The nanobody in this post covers a mostly helical patch on an HPr domain-containing protein, where exposed hydrophobic side chains sit among polar ones and a strand runs along one edge.

Target sequence: MVSYKIMLNTINDVKNFVNIVSKYEFEVDLTSGRYVIDAKSIMGIFSLDLSKPIRLDAQCDANSKFIEEIKPFIVE

Starting nanobody: QLQLVESGGGLVQAGGSMRLSCAASGSATNKVDGWHRQAPGKQRELVAAIRGGRTYYDDSVKGRFTISRDNTKNTVYLQMNSLKVEDTAVYYCARFEYDYGIRDYWGQGTQVTVSS

Nothing here is measured in a lab: every structure and every outcome is a computed prediction. Each variant is built on the best design so far, called the reference. Numbering is sequential along each chain, with no antibody scheme, and residues belong to the nanobody unless marked as the target's.

## D33->K + F96->N

In CDR1, D33 grazes target M43, while F96 in CDR3 rests on target M43, G44 and S47. Where does this variant stand in predicted binding? Far behind the reference, with no reliable pose. Either mutation could be responsible.

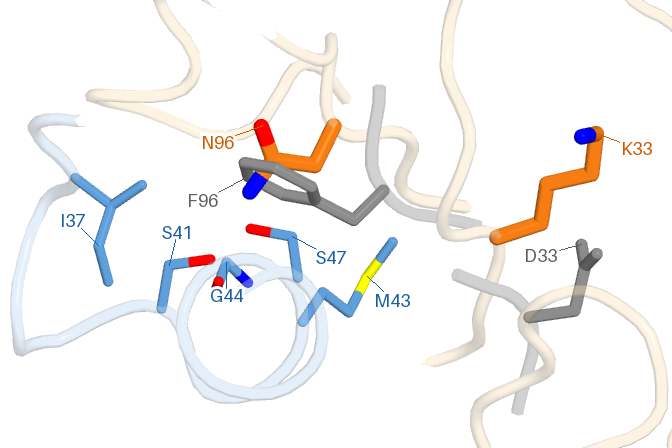
D33->K + F96->N near target M43, G44 and S47, with old side chains gray, new ones orange and target residues blue. Only one of the repeated predictions is pictured each time, with dashes for its possible hydrogen bonds; only those that persist from model to model count as bonds in the text.

## Y57->V + I102->D

Y57 in CDR2 brushes target I11, and I102 in CDR3 makes no lasting contact. Which way does predicted affinity shift? Upward, and this variant becomes the reference. V57 still brushes target I11 and D102 just reaches target V36 and I37, too little to explain the gain.

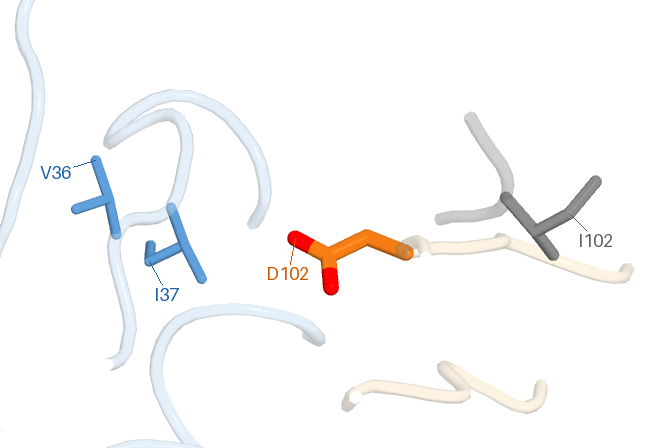
I102->D near target V36 and I37, with the old binder overlaid on the new pose.

## F96->K

Suppose lysine replaces the ring lying on target M43, G44 and S47. Where would binding move? Sharply downward, the prediction says, and no convincing pose emerges. A charged, flexible chain is probably a poor cover for this uncharged surface.

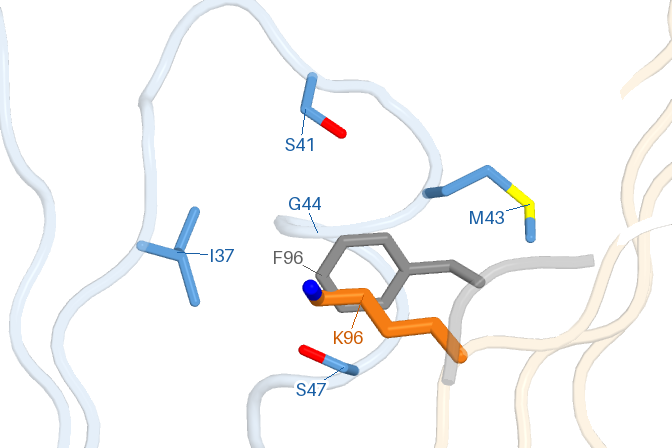
F96->K beside target M43, G44 and S47.

## F96->N + D102->M

F96 covers target M43, G44 and S47, and D102 skims target V36 and I37. Is this pair likely to make the nanobody stickier? No, it is predicted to be less sticky. N96 keeps only target M43, while M102 settles against target I37. That new contact may partly offset the missing ring.

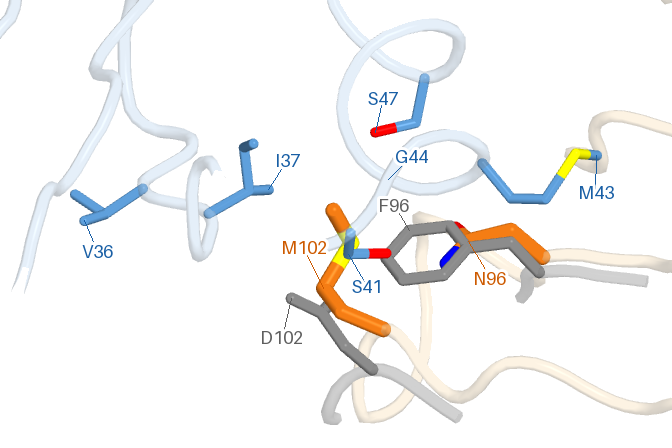
F96->N + D102->M with target V36, I37, M43, G44 and S47.

## Y98->E + D104->S

In CDR3, Y98 leans on target Y35 and S47, and D104 grazes target S41 and M43. How does modelled binding compare? About level with the reference, which stays. E98 keeps target Y35 and S104 keeps both light contacts. K31 picks up target S47, perhaps compensating for the tyrosine.

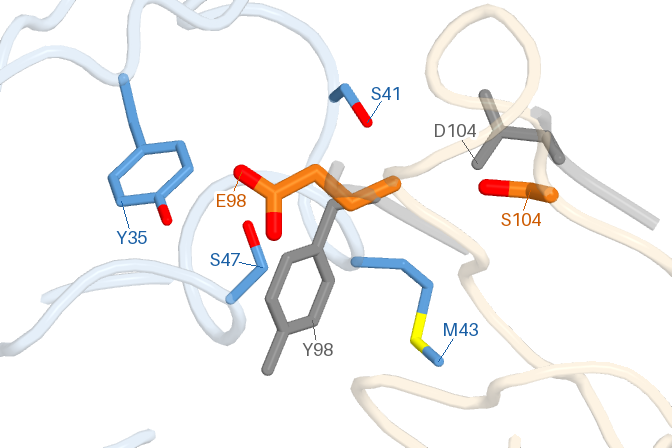
Y98->E + D104->S with target Y35, S41, M43 and S47.

## Y56->V

Y56 in CDR2 lies against target I11 and F46. In which direction does valine push affinity? Steeply downward in the prediction, leaving no dependable pose. Valine is probably too short to span these hydrophobic residues as a ring does.

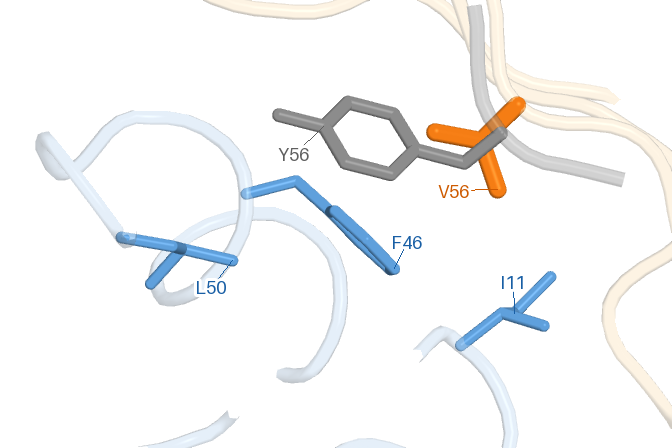
Y56->V near target I11, F46 and L50.

## R51->N

R51 in CDR2 hydrogen-bonds to the backbone of target F46 and S47 and presses on the latter. If the reference acquires asparagine here, where does binding go? Upward, as computed, giving a new reference. N51 keeps just the bond to target F46. A shorter chain may make that bond with less loss of freedom, though the contacts alone do not explain the gain.

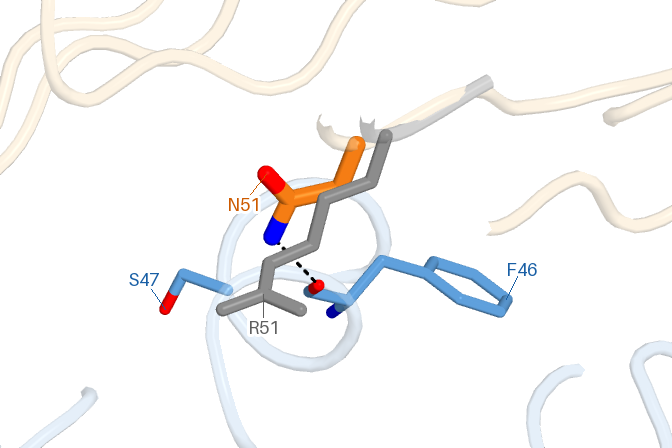
R51->N beside target F46 and S47.

## D33->K + N51->S

D33 sits at the fringe of target M43, and N51 bonds to the backbone of target F46. Should we expect a stickier binder? No, a much less sticky one is predicted. Both contacts survive and D104 even closes on target M43, so the cause is unclear. Both variants with D33->K fare badly, which casts suspicion on the charge reversal without isolating it.

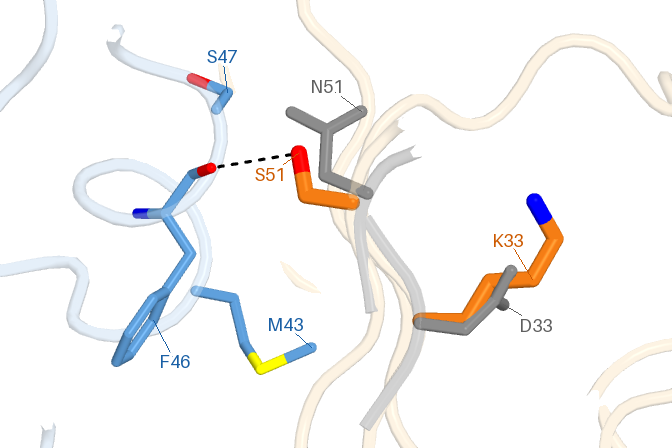
D33->K + N51->S with target M43, F46 and S47.

## R54->I + F96->P

R54 in CDR2 forms a salt bridge with target D49, and F96 now touches target I37 as well as M43, G44 and S47. Where does this variant land? Far behind the reference in predicted binding, without a trustworthy pose. It removes a charge and a ring, and proline may distort CDR3, but these effects cannot be separated.

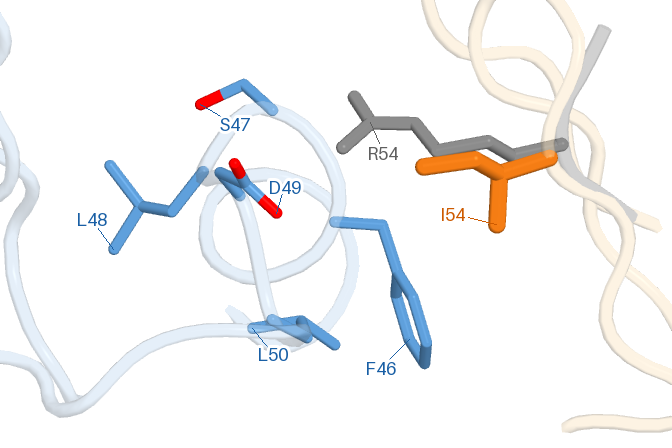
R54->I near target L48, D49 and L50, with the variant overlaid on the earlier design's pose.

## A49->E

The small A49 in CDR2 tucks against target F46. Which way does glutamate send predicted affinity? Far downward. The nanobody adopts a different pose, with E49 against target T10 and I11 and hydrogen-bonded to the latter's backbone. The original spot probably cannot house a larger, charged group.

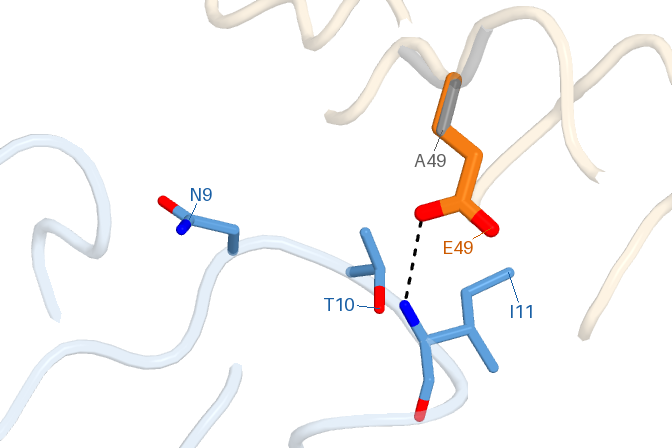
A49->E near target N9, T10 and I11, with the old binder overlaid on the new pose.

## A28->S + Y56->F

A28 in CDR1 has no stable contact, while Y56 meets target I11, F46 and L50. With both mutations, where would binding move? Probably nowhere: the prediction is about flat, and the reference stays. S28 remains off the target and F56 keeps the same partners, suggesting that the ring matters more than its hydroxyl.

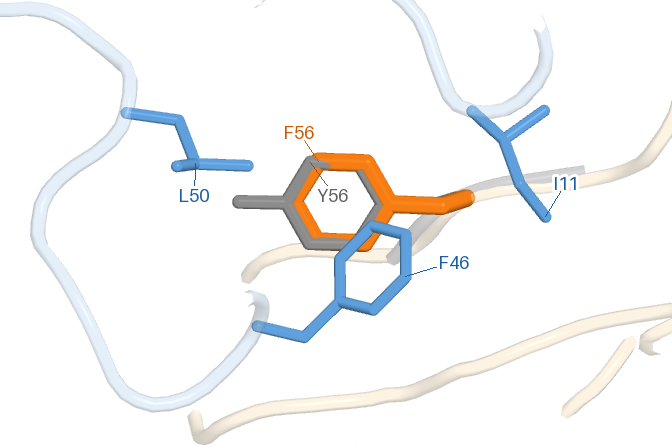
Y56->F with target I11, F46 and L50.

## F96->L

F96 spreads over target I37, M43, G44 and S47. Is leucine likely to stick better? No, predicted binding is far weaker. L96 holds only target M43 and G44, Y56 loses target I11, and D58 loses its hydrogen bond to target N12. Hydrophobicity alone seems insufficient here.

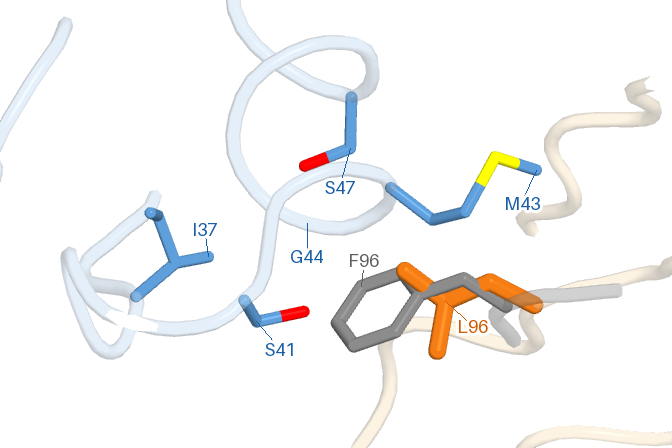
F96->L with target I37, M43, G44 and S47.

## F96->M

Methionine puts a flexible chain where the ring meets target I37, M43, G44 and S47. How does it place in computed binding? Far behind the reference. M96 reaches only target M43 and G44. N51 gains a bond to the backbone of target S47, and D59 replaces D58 in bonding to target N12, but apparently neither makes up for the flat ring.

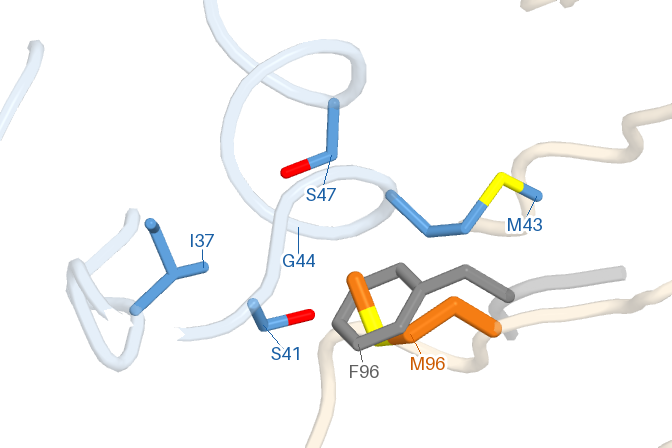
F96->M with target I37, M43, G44 and S47.

## V32->L

V32 in CDR1 nestles among target M43, F46 and S47. How does leucine shift affinity? A large drop is predicted, with no credible pose. The space is probably too snug for an extra carbon.

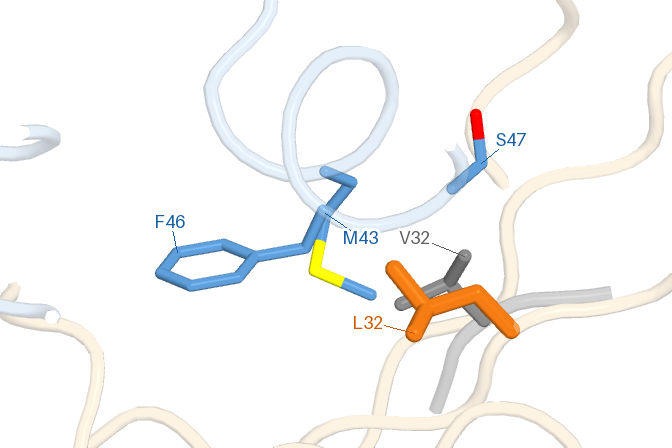
V32->L among target M43, F46 and S47.

## A28->S + D104->L

A28 makes no persistent contact, and D104 only skims target S41 and M43. If the reference takes both mutations, where does predicted binding head? Upward, and both are carried forward. S28 stays clear of the target, while L104 packs against target M43. Trading a charge for a hydrophobic group beside methionine is a plausible reason, although neither mutation is tested alone.

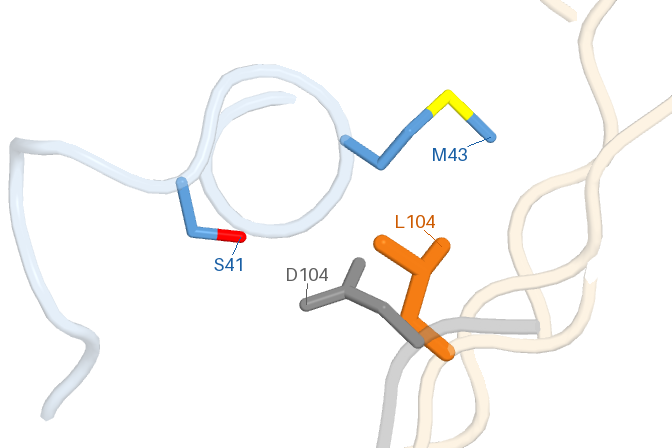
D104->L beside target S41 and M43.

## D33->L + Y56->F

D33 brushes target M43, and Y56 rests on target I11, F46 and L50. Does this pair promise a stickier nanobody? No, a far less sticky one is expected. L33 still only brushes target M43, while F56 now meets target K15, I42 and F46. D58 and D59 lose their bonds to target N12, and D99 leaves target Y35. Since Y56->F was tolerated earlier, losing D33 is the likelier cause, though unproven.

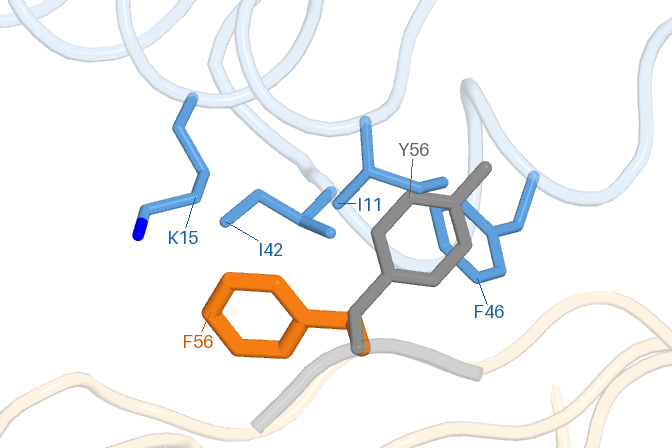
Y56->F with target I11, K15, I42 and F46, the old binder overlaid on the new pose.

## F96->Y + Y98->E

F96 sits on target M43, G44 and S47, and Y98 on target Y35 and S47. Where does this variant stand? Behind the reference in predicted binding. Y96 keeps the ring's contacts, but E98 hardly reaches target Y35 and D99 loses it. Either the added hydroxyl or the looser hold on the strand could be responsible.

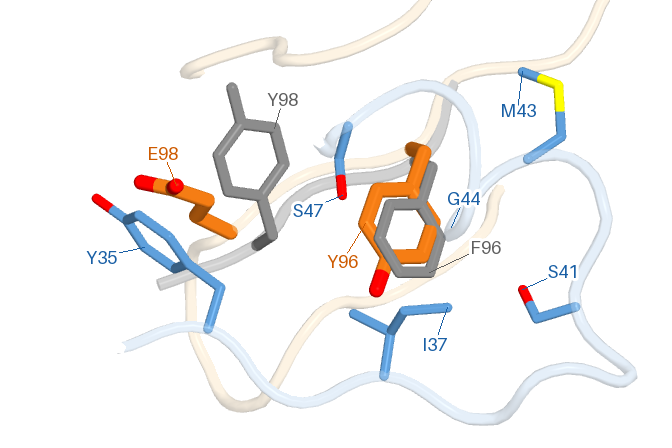
F96->Y + Y98->E with target Y35, M43, G44 and S47.

## D58->W

D58 in CDR2 hydrogen-bonds to target N12 and forms a salt bridge with target K15. Which way does tryptophan take modelled affinity? Sharply downward. W58 lies against target I11 and K15, and D59 rearranges its hold on target N12. The added packing apparently cannot replace the charge pair and hydrogen bond.

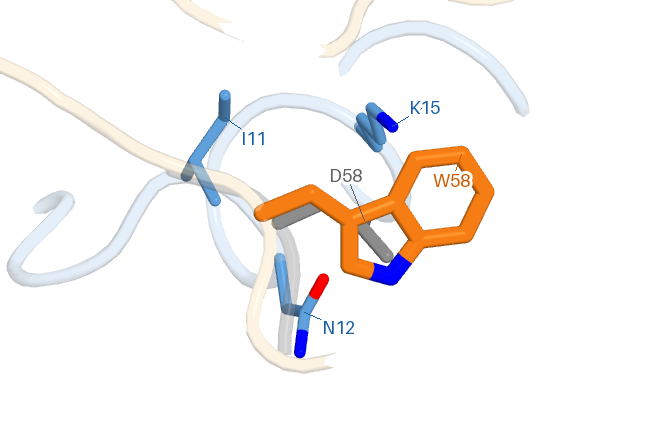
D58->W near target I11, N12 and K15.

## R54->Q + D58->Y

R54 now only grazes target F46 and L48, while D58 holds target N12 and K15. Were both changed, where would binding go? Far downward, by prediction. Q54 has no settled contact, Y58 leans on target I11 and K15, and L46 loses its backbone bond to target K15. As with tryptophan, losing the aspartate is a likely cause, though R54->Q may contribute.

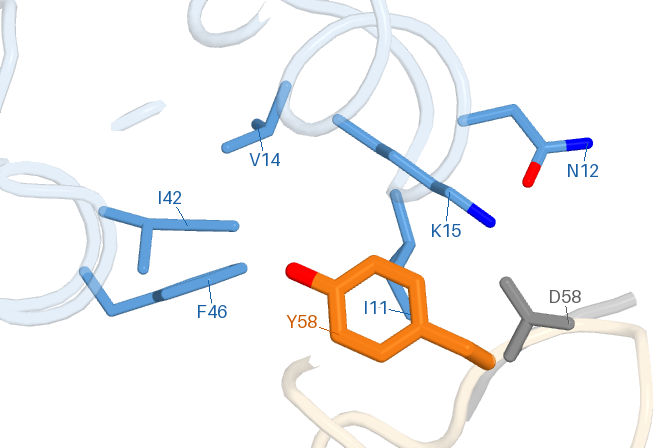
D58->Y with target I11, N12, K15, I42 and F46.

## What this target wants

The best design carries A28->S + R51->N + Y57->V + I102->D + D104->L. It is predicted to bind far better than the start, with moderate confidence in the modelled interface.

Final nanobody: QLQLVESGGGLVQAGGSMRLSCAASGSSTNKVDGWHRQAPGKQRELVAAINGGRTYVDDSVKGRFTISRDNTKNTVYLQMNSLKVEDTAVYYCARFEYDYGDRLYWGQGTQVTVSS

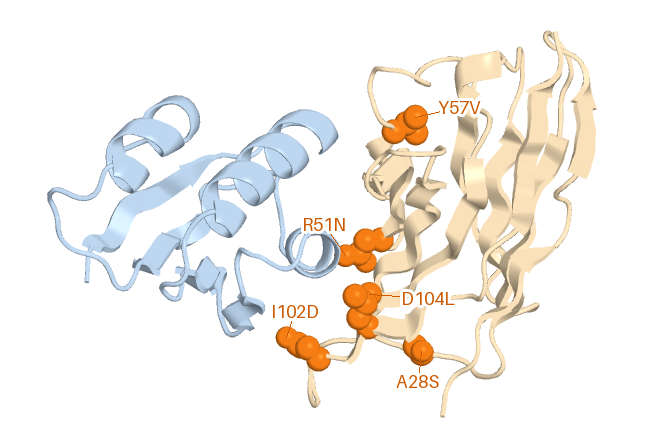
The final complex, with the target pale blue, the nanobody pale orange and side chains that differ from the start as orange spheres.

The predictions favor a closely fitted hydrophobic cover over target I11, M43 and F46. That means phenylalanine at 96, an aromatic ring at 56, compact side chains at 32 and 49, framework L46 and, probably, leucine at 104.

Around that core they favor matched polar partners: asparagine over arginine at 51 for the backbone of target F46, and aspartate at 58 for target N12 and K15, with E45 also pairing with that lysine. They argue against replacing F96, shrinking Y56 to valine, enlarging V32, putting glutamate at 49 or trading D58 for an aromatic. D33 also seems worth keeping: it hardly touches the target, yet every variant that changes it, always alongside another mutation, is predicted to bind far worse.